# Fitting a nanobody to a MarR family regulator

How does a protein grip a helix whose greasy side chains lie right beside charged ones? Covering hydrocarbon releases water, which is favorable, but covering a charge is costly unless a polar partner takes the water's place. That is the problem posed by our target, a MarR family winged helix-turn-helix transcriptional regulator from Devosiaceae.

Target sequence: MSNSMSALRRLIRANLLFIDHQREINAALMNTFLGVATYCNDPDIKDPLSIKELAKRLDLAPSTVSRHLRYLGHWQRKGVPGMGLVETMRSPHDDRAKHVRLTPEGEALLVRLMRILD

Starting nanobody: EVQLVESGGGLVQPGGSLRLSCTASGMGFRIVAMGWYRQAPGNQRELAATIFRTGEIEYADSVKGRFTISRDKNTVYLQMNSLKPEDTAVYYCHLVISRYGRPFEQYWGQGTQVTVSS

This is the structural model for those sequences.
């Protein structure tokens, strides 16, 4: 069995997992979720990762990432629920600093992704 | 330091029952998911059951209706009923945790032999 073919099949399954959460999801929105899971848990970060810094790592505009975090969060906009996969937290070191983390639902999605991609 | 202590397992006849348990110990983490994987000789390790922090439960199709996973704090239990010879495997406790500022971490138990034989 080719590793290349197995990897492609795993990628298809991972995409289907996201589509099951949101039928019209796109790759940039998926990458913003993955960026939160990957970069916002870095133990060596003394300052919270800003939206600007997250956007730079994802090669996306900061406004795009901000919009994605609303779609992924609790509220897409006033009165319209988001996907509930991420949330903003106050830093324990600085009350004015905020960072993003996964919600319990976002954690479950990531566990399922890890199964597929392993 | 995170540690997993497994117990249960053994030899039973077809139709019998066993109960596995696994306790996660340590400090400074939140349990995202706990569960059981199994590996029969010559096969790859496969999921048997998982319980998420959300309370959601997943079973492999091969064990649905026969196995029941439950969790009490840091201990996960797998009640295995109506056991079949094909359930013979080493069962590994699987733990996924989160810590502030770190990626998700996975931990595996040492494995517990379950043998179903007449």
């Amino acid at each position: 069995m080719s590793n290349s073919m197995s990897a492609l099949r795993r990628l298809i399954r991972a995409n289907l997992l996201f589509i099951d959460h949101q039928r019209e999801i796109n790759a940039a929105l998926m990458n913003t979720f993955l960026g939160v899971a990957t970069y916002c848990n870095d133990p060596d970060i003394k300052d919270p990762l800003s939206i600007k810094e997250l956007a730079k790592r994802l090669d996306l505009a900061p406004s795009t990432v901000s919009r994605h975090l609303r779609y992924l969060g609790h509220w897409q906009r006033k009165g319209v629920p988001g996907m509930g996969l991420v949330e903003t937290m106050r830093s324990p070191h600085d009350d004015r600093a905020k960072h993003v983390r996964l919600t319990p639902e976002g954690e479950a999605l990531l566990v399922r992704l890890m199964r597929i991609l392993d | 330091e995170v540690q997993l202590v497994e117990s249960g397992g053994g030899l039973v006849q077809p139709g019998g029952s066993l109960r596995l348990s696994c306790t996660a110990s340590g400090m400074g983490f939140r349990i995202v998911a706990m569960g059981w994987y199994r590996q029969a000789p010559g096969n790859q390790r496969e999921l048997a059951a998982t319980i998420f922090r959300t309370g959601e439960i997943e079973y492999a199709d091969s064990v649905k209706g026969r196995f029941t996973i439950s969790r009490d704090k840091n201990t996960v239990y797998l009640q295995m009923n109506s056991l079949k010879p094909e359930d013979t495997a080493v069962y590994y406790c699987h733990l996924v945790i989160s810590r502030y500022g770190r990626p998700f971490e996975q931990y595996w138990g040492q494995g517990t032999q379950v043998t179903v034989s007449s």

Every structure and outcome here is a computed, presumably reasonable guess, and none is measured. Residues are numbered sequentially along each chain, not by an antibody scheme.

The target helix presents nonpolar A108, L110, V111 and M114 among charged E107, R112 and R115, with a loop around N41 and D42 nearby. Each round makes its swaps in the binder, working from the running best.

## F52Y and Y100P

Could F52Y with Y100P give the binder a tighter hold on the target? Yes, a tighter hold is predicted. In CDR2, Y52 keeps the old ring's packing against target A108, V111 and R112, and adds a hydrogen bond to target R115, which loses its bond to binder T50 but gains contact with binder Y37.

In CDR3, position 100 trades packing on target P92 for a graze of target D42, to which the binder's G101 backbone now bonds. Either swap may be responsible, and both enter the running best.

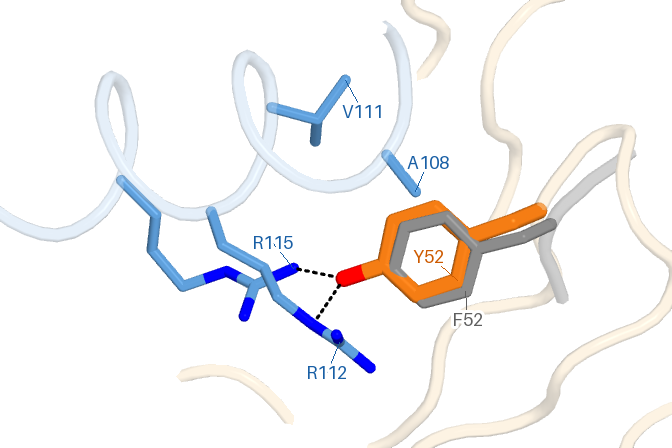
F52Y beside target A108, V111, R112 and R115, with the old side chain gray, the new one orange and the target's residues blue. Dashes in these pictures mark polar contacts in a single prediction; only those that persist from model to model count as bonds in the text.

## Y52L and P100H

How do Y52L and P100H alter the interaction? It is predicted to be greatly diminished, with no reliable placement of the binder. P100 only grazes the target, so the likelier cause is leucine's lack of both the broad ring and the hydroxyl that reaches target R115.

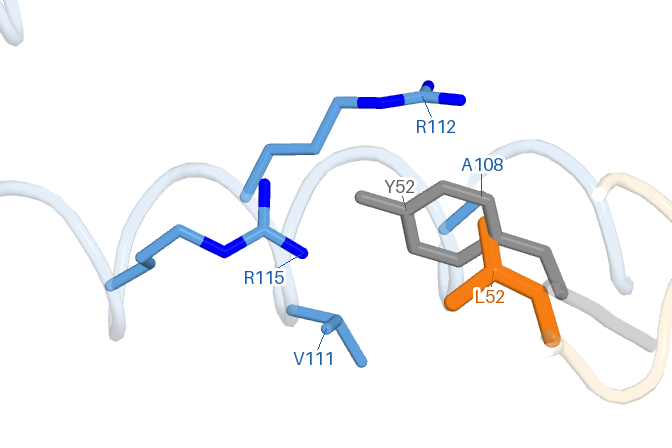
Y52L beside target A108, V111, R112 and R115.

## Y52S and E58S

Does the Y52S, E58S variant improve binding? No, the prediction is a large regression, with no trustworthy pose. Serine seems too short to replace either the ring on the helix or binder E58's salt bridges to target R112 and R115.

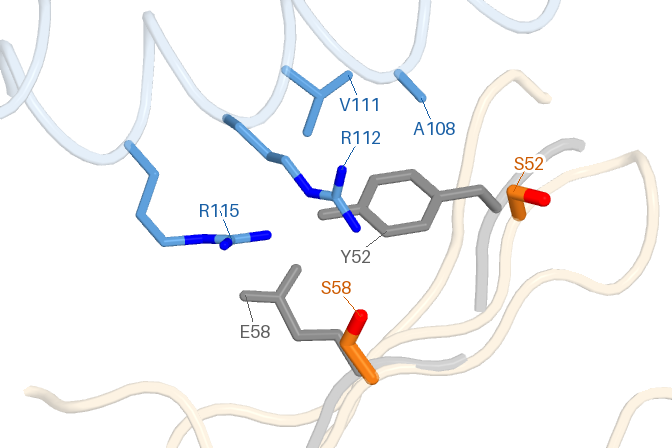
Y52S and E58S, laid onto the earlier pose, with target A108, V111, R112 and R115.

## G101Y and R102Q

Could G101Y and R102Q tighten the hold? No, the modelled hold stays similar, and neither is kept. Y101 merely brushes target N41, D42, P43 and H99, while Q102 skims N41 as arginine does. The hydrogen bonds from binder G101 to target D42 and binder Y37 to target R115 disappear without evident net cost.

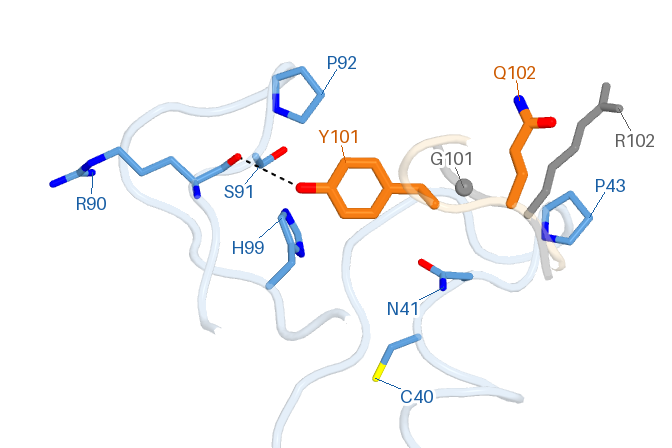
G101Y and R102Q near target N41, P43 and H99, with the old binder laid onto the new pose.

## E58I and F104M

What do E58I and F104M do to the interaction? They sharply diminish it in the prediction, leaving the pose uncertain. Isoleucine cannot pair with the target's arginines, and flexible methionine replaces a CDR3 ring seated against target N41, L102, E107 and L110. Either loss could matter.

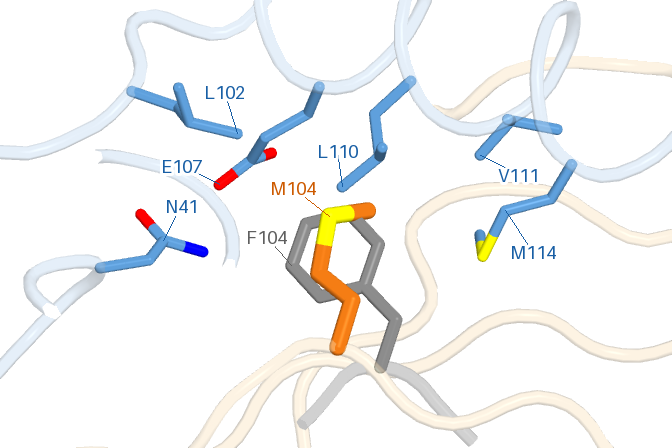
F104M among target N41, L102, E107, L110, V111 and M114.

## E58F and G101M

Is E58F with G101M an improvement? No, computed binding falls steeply, and no dependable complex emerges. Position 101 has already accepted a bulky tyrosine, so suspicion falls on removing the negative charge facing target R112 and R115.

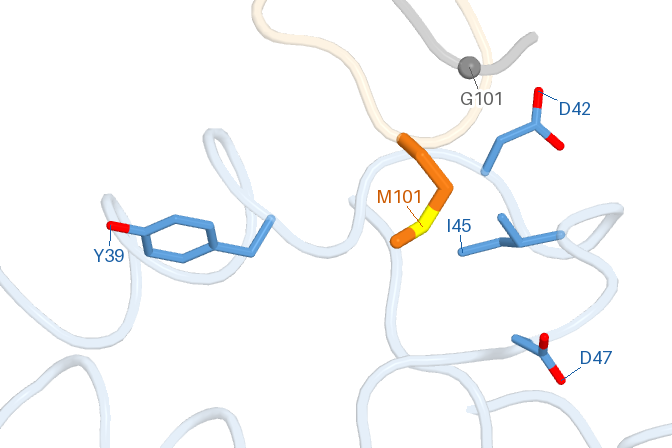
G101M near target Y39, D42, I45 and D47.

## Y52S and P100N

Might Y52S and P100N strengthen the grip? No, a far looser grip is expected, and the binder finds no convincing position. Binder E58 remains this time, which suggests that its charge cannot make up for the missing ring, though losing proline's rigidity may also contribute.

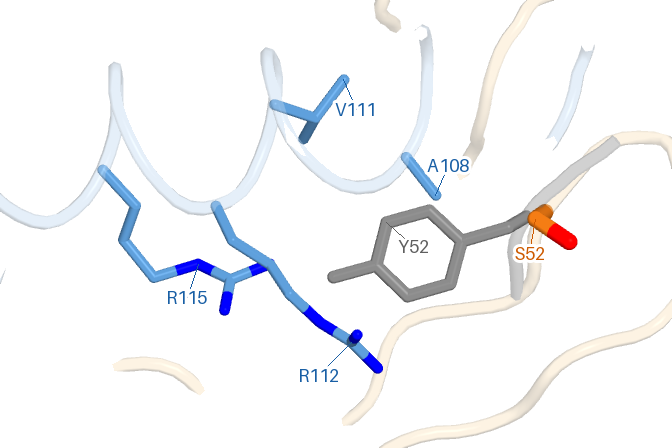
Y52S, laid onto the earlier pose, with target A108, V111, R112 and R115.

## E58W and F104R

How does the interaction respond to E58W and F104R? It is predicted to weaken greatly, with no credible pose. Tryptophan removes an acid from beside two target arginines, while the new arginine brings charge toward target L102 and L110. Nearby target E107 apparently offers too little compensation.

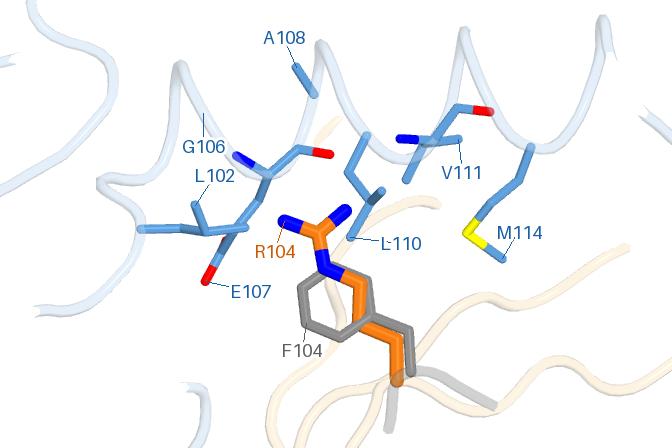
F104R, laid onto the earlier pose, near target L102, E107, L110 and M114.

## T54S and F104Y

Do T54S and F104Y improve binding? Yes, an improvement is predicted, and both join the running best. Y104 retains the packing against target N41, L102, E107 and L110 and adds a hydrogen bond to E107. In CDR2, the smaller S54 stays on target P104 but leaves E105. A hydroxyl satisfying a partly covered carboxylate is an attractive explanation, although the swaps are not tested separately.

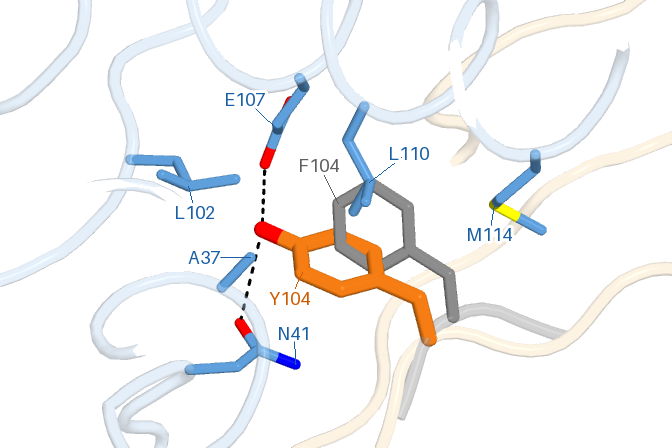
F104Y among target A37, N41, L102, E107, L110 and M114.

## Y52H and Y104W

Could Y52H and Y104W give a tighter hold? No, the modelled hold is looser. H52 still covers target A108 and V111 but no longer reaches R112 or R115. W104 gains target M114 while giving up N41, L102 and the hydrogen bond to E107, and binder V32 and R102 lose contacts too. Being aromatic does not seem to be enough.

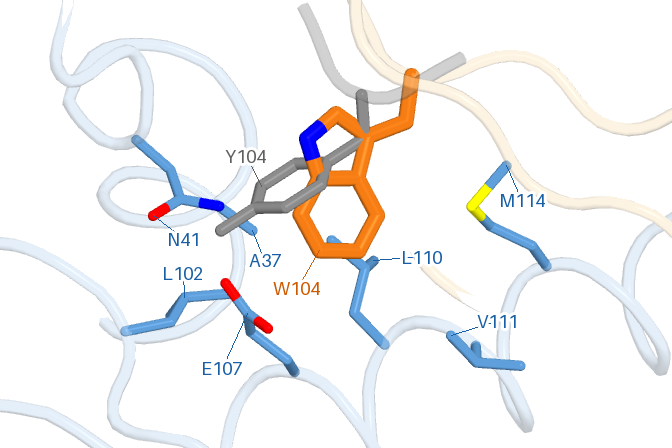
Y104W among target N41, L102, E107, L110 and M114.

## V32Q and Y52F

How do V32Q and Y52F change the interaction? The computed interaction is much diminished, and its geometry is unresolved. F52 cannot hydrogen-bond to target R115, yet the starting design docks with it. That hints at trouble in CDR1, where a longer glutamine replaces the compact valine resting against target E107.

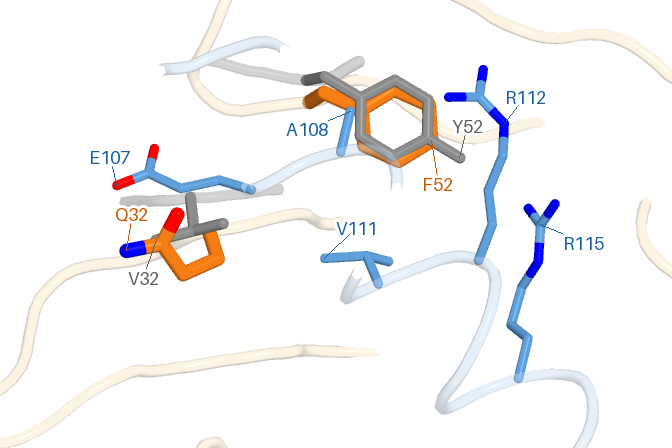
Y52F and V32Q with target E107, A108, V111, R112 and R115.

## P100F and Y104H

Does P100F with Y104H make a better binder? No, a much poorer one is predicted, without a settled pose. In the running best, P100 lies against target P43. Phenylalanine there may reshape the loop, while the smaller, more polar H104 may fit poorly beside target L102 and L110.

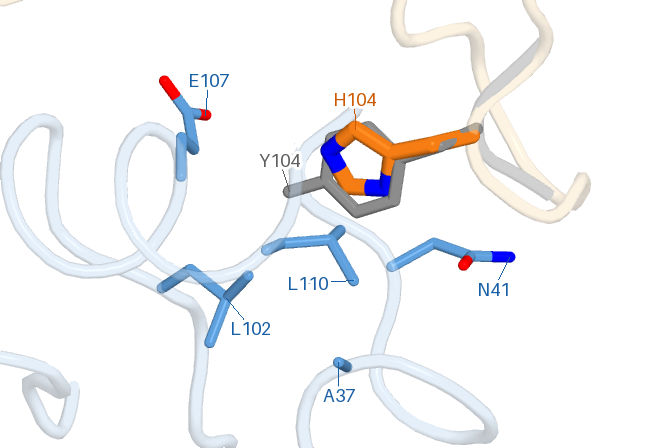
Y104H among target A37, N41, L102, E107 and L110.

## A33H and R53S

Can A33H and R53S firm up the hold? No, it is expected to be far looser, and the binder cannot be placed with confidence. Histidine may crowd the spot where alanine meets target V111. Serine, meanwhile, removes an arginine that lies on target P104 and forms a salt bridge with E107.

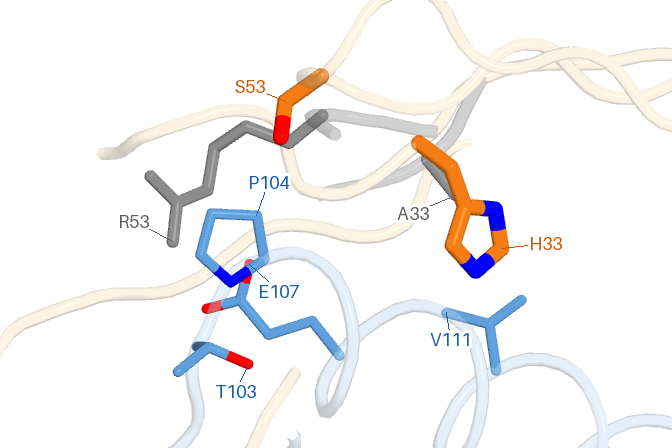
R53S and A33H, laid onto the earlier pose, with target T103, P104, E107 and V111.

## R102Y and Y104P

What happens to the interaction with R102Y and Y104P? It is diminished in the prediction. Y102 loses the backbone hydrogen bond to target N41, and of the former Y104 contacts, proline keeps only target L110. The complex still forms, but presumably suffers from the reduced coverage and lost bonds.

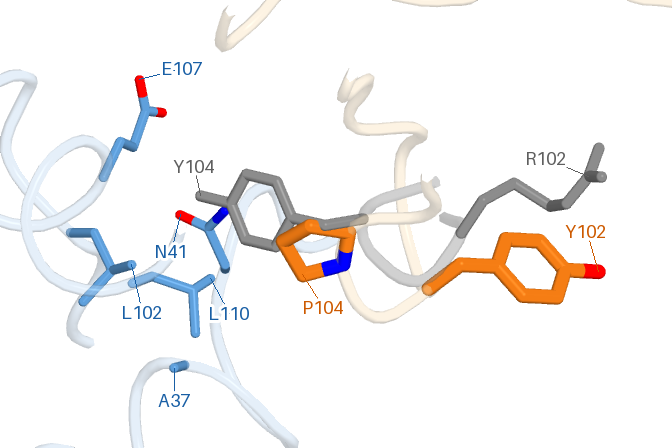
Y104P and R102Y with target A37, N41, L102, E107 and L110.

## V96Q and S98I

Is the V96Q, S98I variant an advance? No, predicted binding regresses badly. In CDR3, Q96 still meets target V111, and I98 rests on target N41 and P43, where serine only skims N41. Binder R30 gains a salt bridge to target E107 but nears the like charge of target R101, and binder Y37, R102 and Y104 each lose a contact.

These mixed changes do not explain so large a drop. Burying a polar amide against valine is one possible cause.

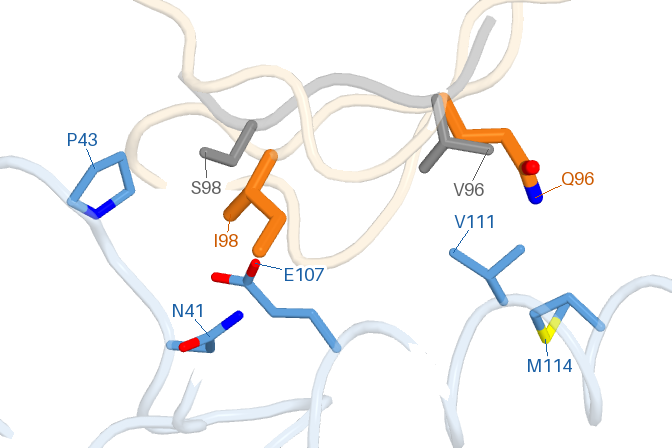
S98I and V96Q with target N41, P43, E107, V111 and M114.

## Y52F and Y104F

Could Y52F and Y104F tighten the grip? No, the computed grip loosens. Both rings still sit on the helix, but their hydrogen bonds to target R115 and E107 vanish. Binder T50 bonds to R115 again, while binder Y37 and R102 lose contacts. Only two hydroxyls are removed, so this round supports their value as a pair.

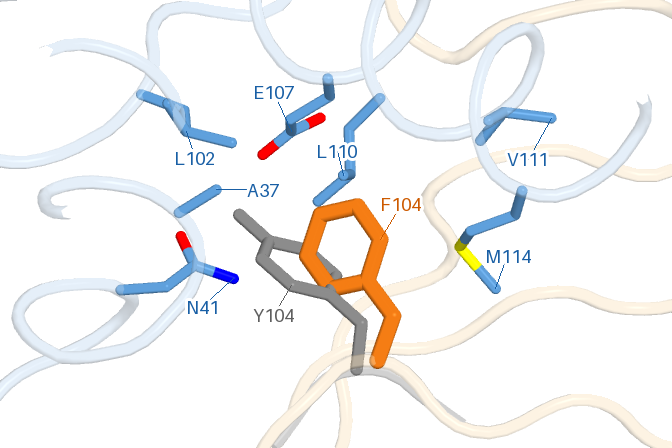
Y104F among target N41, E107, L110, V111 and M114.

## V32H and R99V

How do V32H and R99V affect the interaction? It is predicted to be severely diminished, with no reliable arrangement. Binder R99 hardly reaches target N41 and P43, so the likelier problem is a bulky histidine where valine fits against target E107, echoing the glutamine variant.

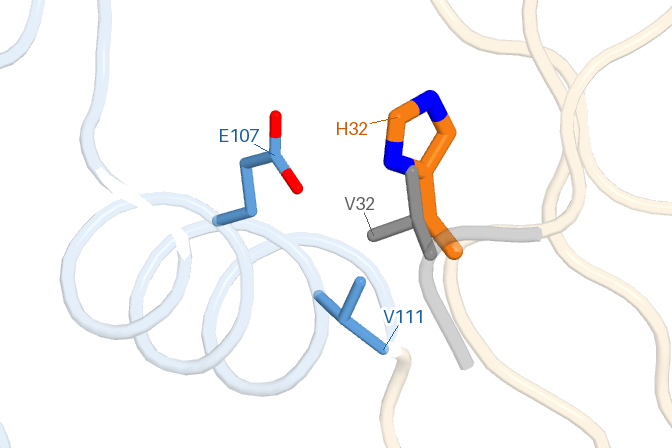
V32H beside target E107 and V111.

## S98K and R99K

Do S98K and R99K represent an improvement? Yes, modelled binding improves, and the pair enters the running best. K98 makes fuller contact with target N41 than serine does, while K99 just brushes target D42. Binder R30 gains a salt bridge to target E107, and binder R102 loses its backbone bond to N41. Similar changes accompany the unfavorable V96Q, S98I variant, so contacts alone do not settle the cause.

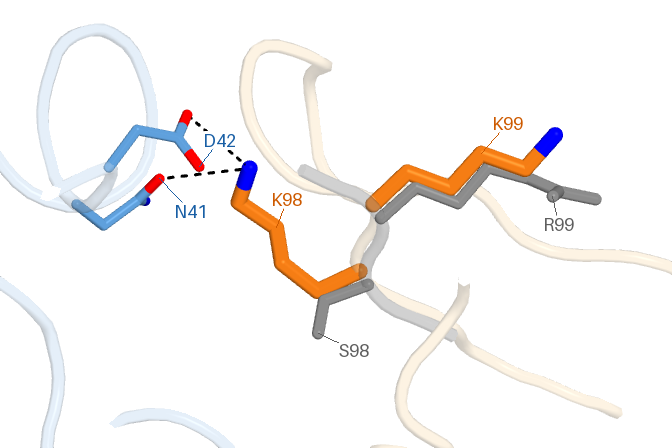
S98K and R99K beside target N41 and D42.

## V32S and Y104W

Could V32S and Y104W secure a tighter hold? No, a looser one is predicted. S32 keeps contact with target E107 and adds a hydrogen bond to it. W104 bonds to the backbone of target A37 in place of E107. Binder S54 gains contact with target E105, but binder Y37 loses its hydrogen bond to target R115. The new bonds apparently fail to repay what is lost.

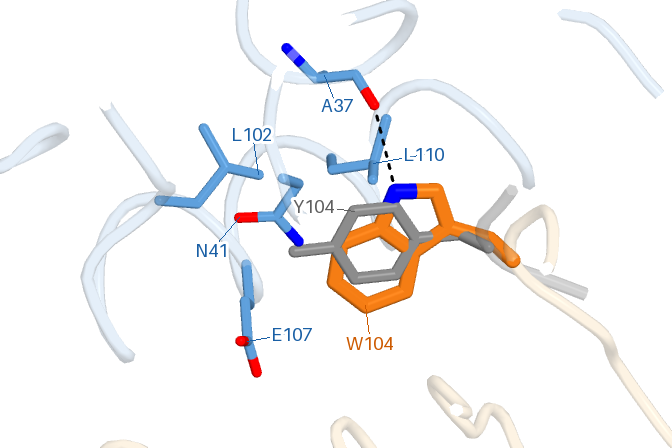
Y104W among target A37, N41, L102, E107 and L110.

## What this target wants

The overall best carries F52Y, T54S, S98K, R99K, Y100P and F104Y. It is predicted to bind far better than the starting design, with a confidently modelled interface.

Final sequence: EVQLVESGGGLVQPGGSLRLSCTASGMGFRIVAMGWYRQAPGNQRELAATIYRSGEIEYADSVKGRFTISRDKNTVYLQMNSLKPEDTAVYYCHLVIKKPGRPYEQYWGQGTQVTVSS

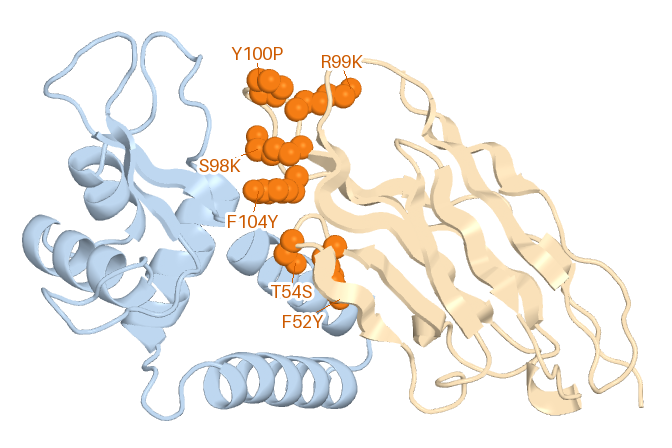
The whole final complex, with the target pale blue, the binder pale orange and the side chains that differ from the start as orange spheres.

The predictions favor tyrosines at binder positions 52 and 104, where a ring covers nonpolar surface and a hydroxyl meets a neighboring charge, target R115 or E107 respectively. Complementary charges surround them: binder E56 and E58 face target R112, E58 also pairs with R115, and binder R30 and R53 face target E107. The binder's framework residues Y37 and L47 help enclose R115.

They also favor keeping binder V32, A33 and V96 compact and nonpolar against the helix. Beside the target's loop, the lysine pair at binder 98 and 99 is preferred, while binder 101 and 102 tolerate some change.

The changes to avoid are replacing either tyrosine, removing the charge at binder 53 or 58, enlarging 32 or 33, and making 96 polar. Because the swaps come in pairs, each of these single-position lessons remains an inference.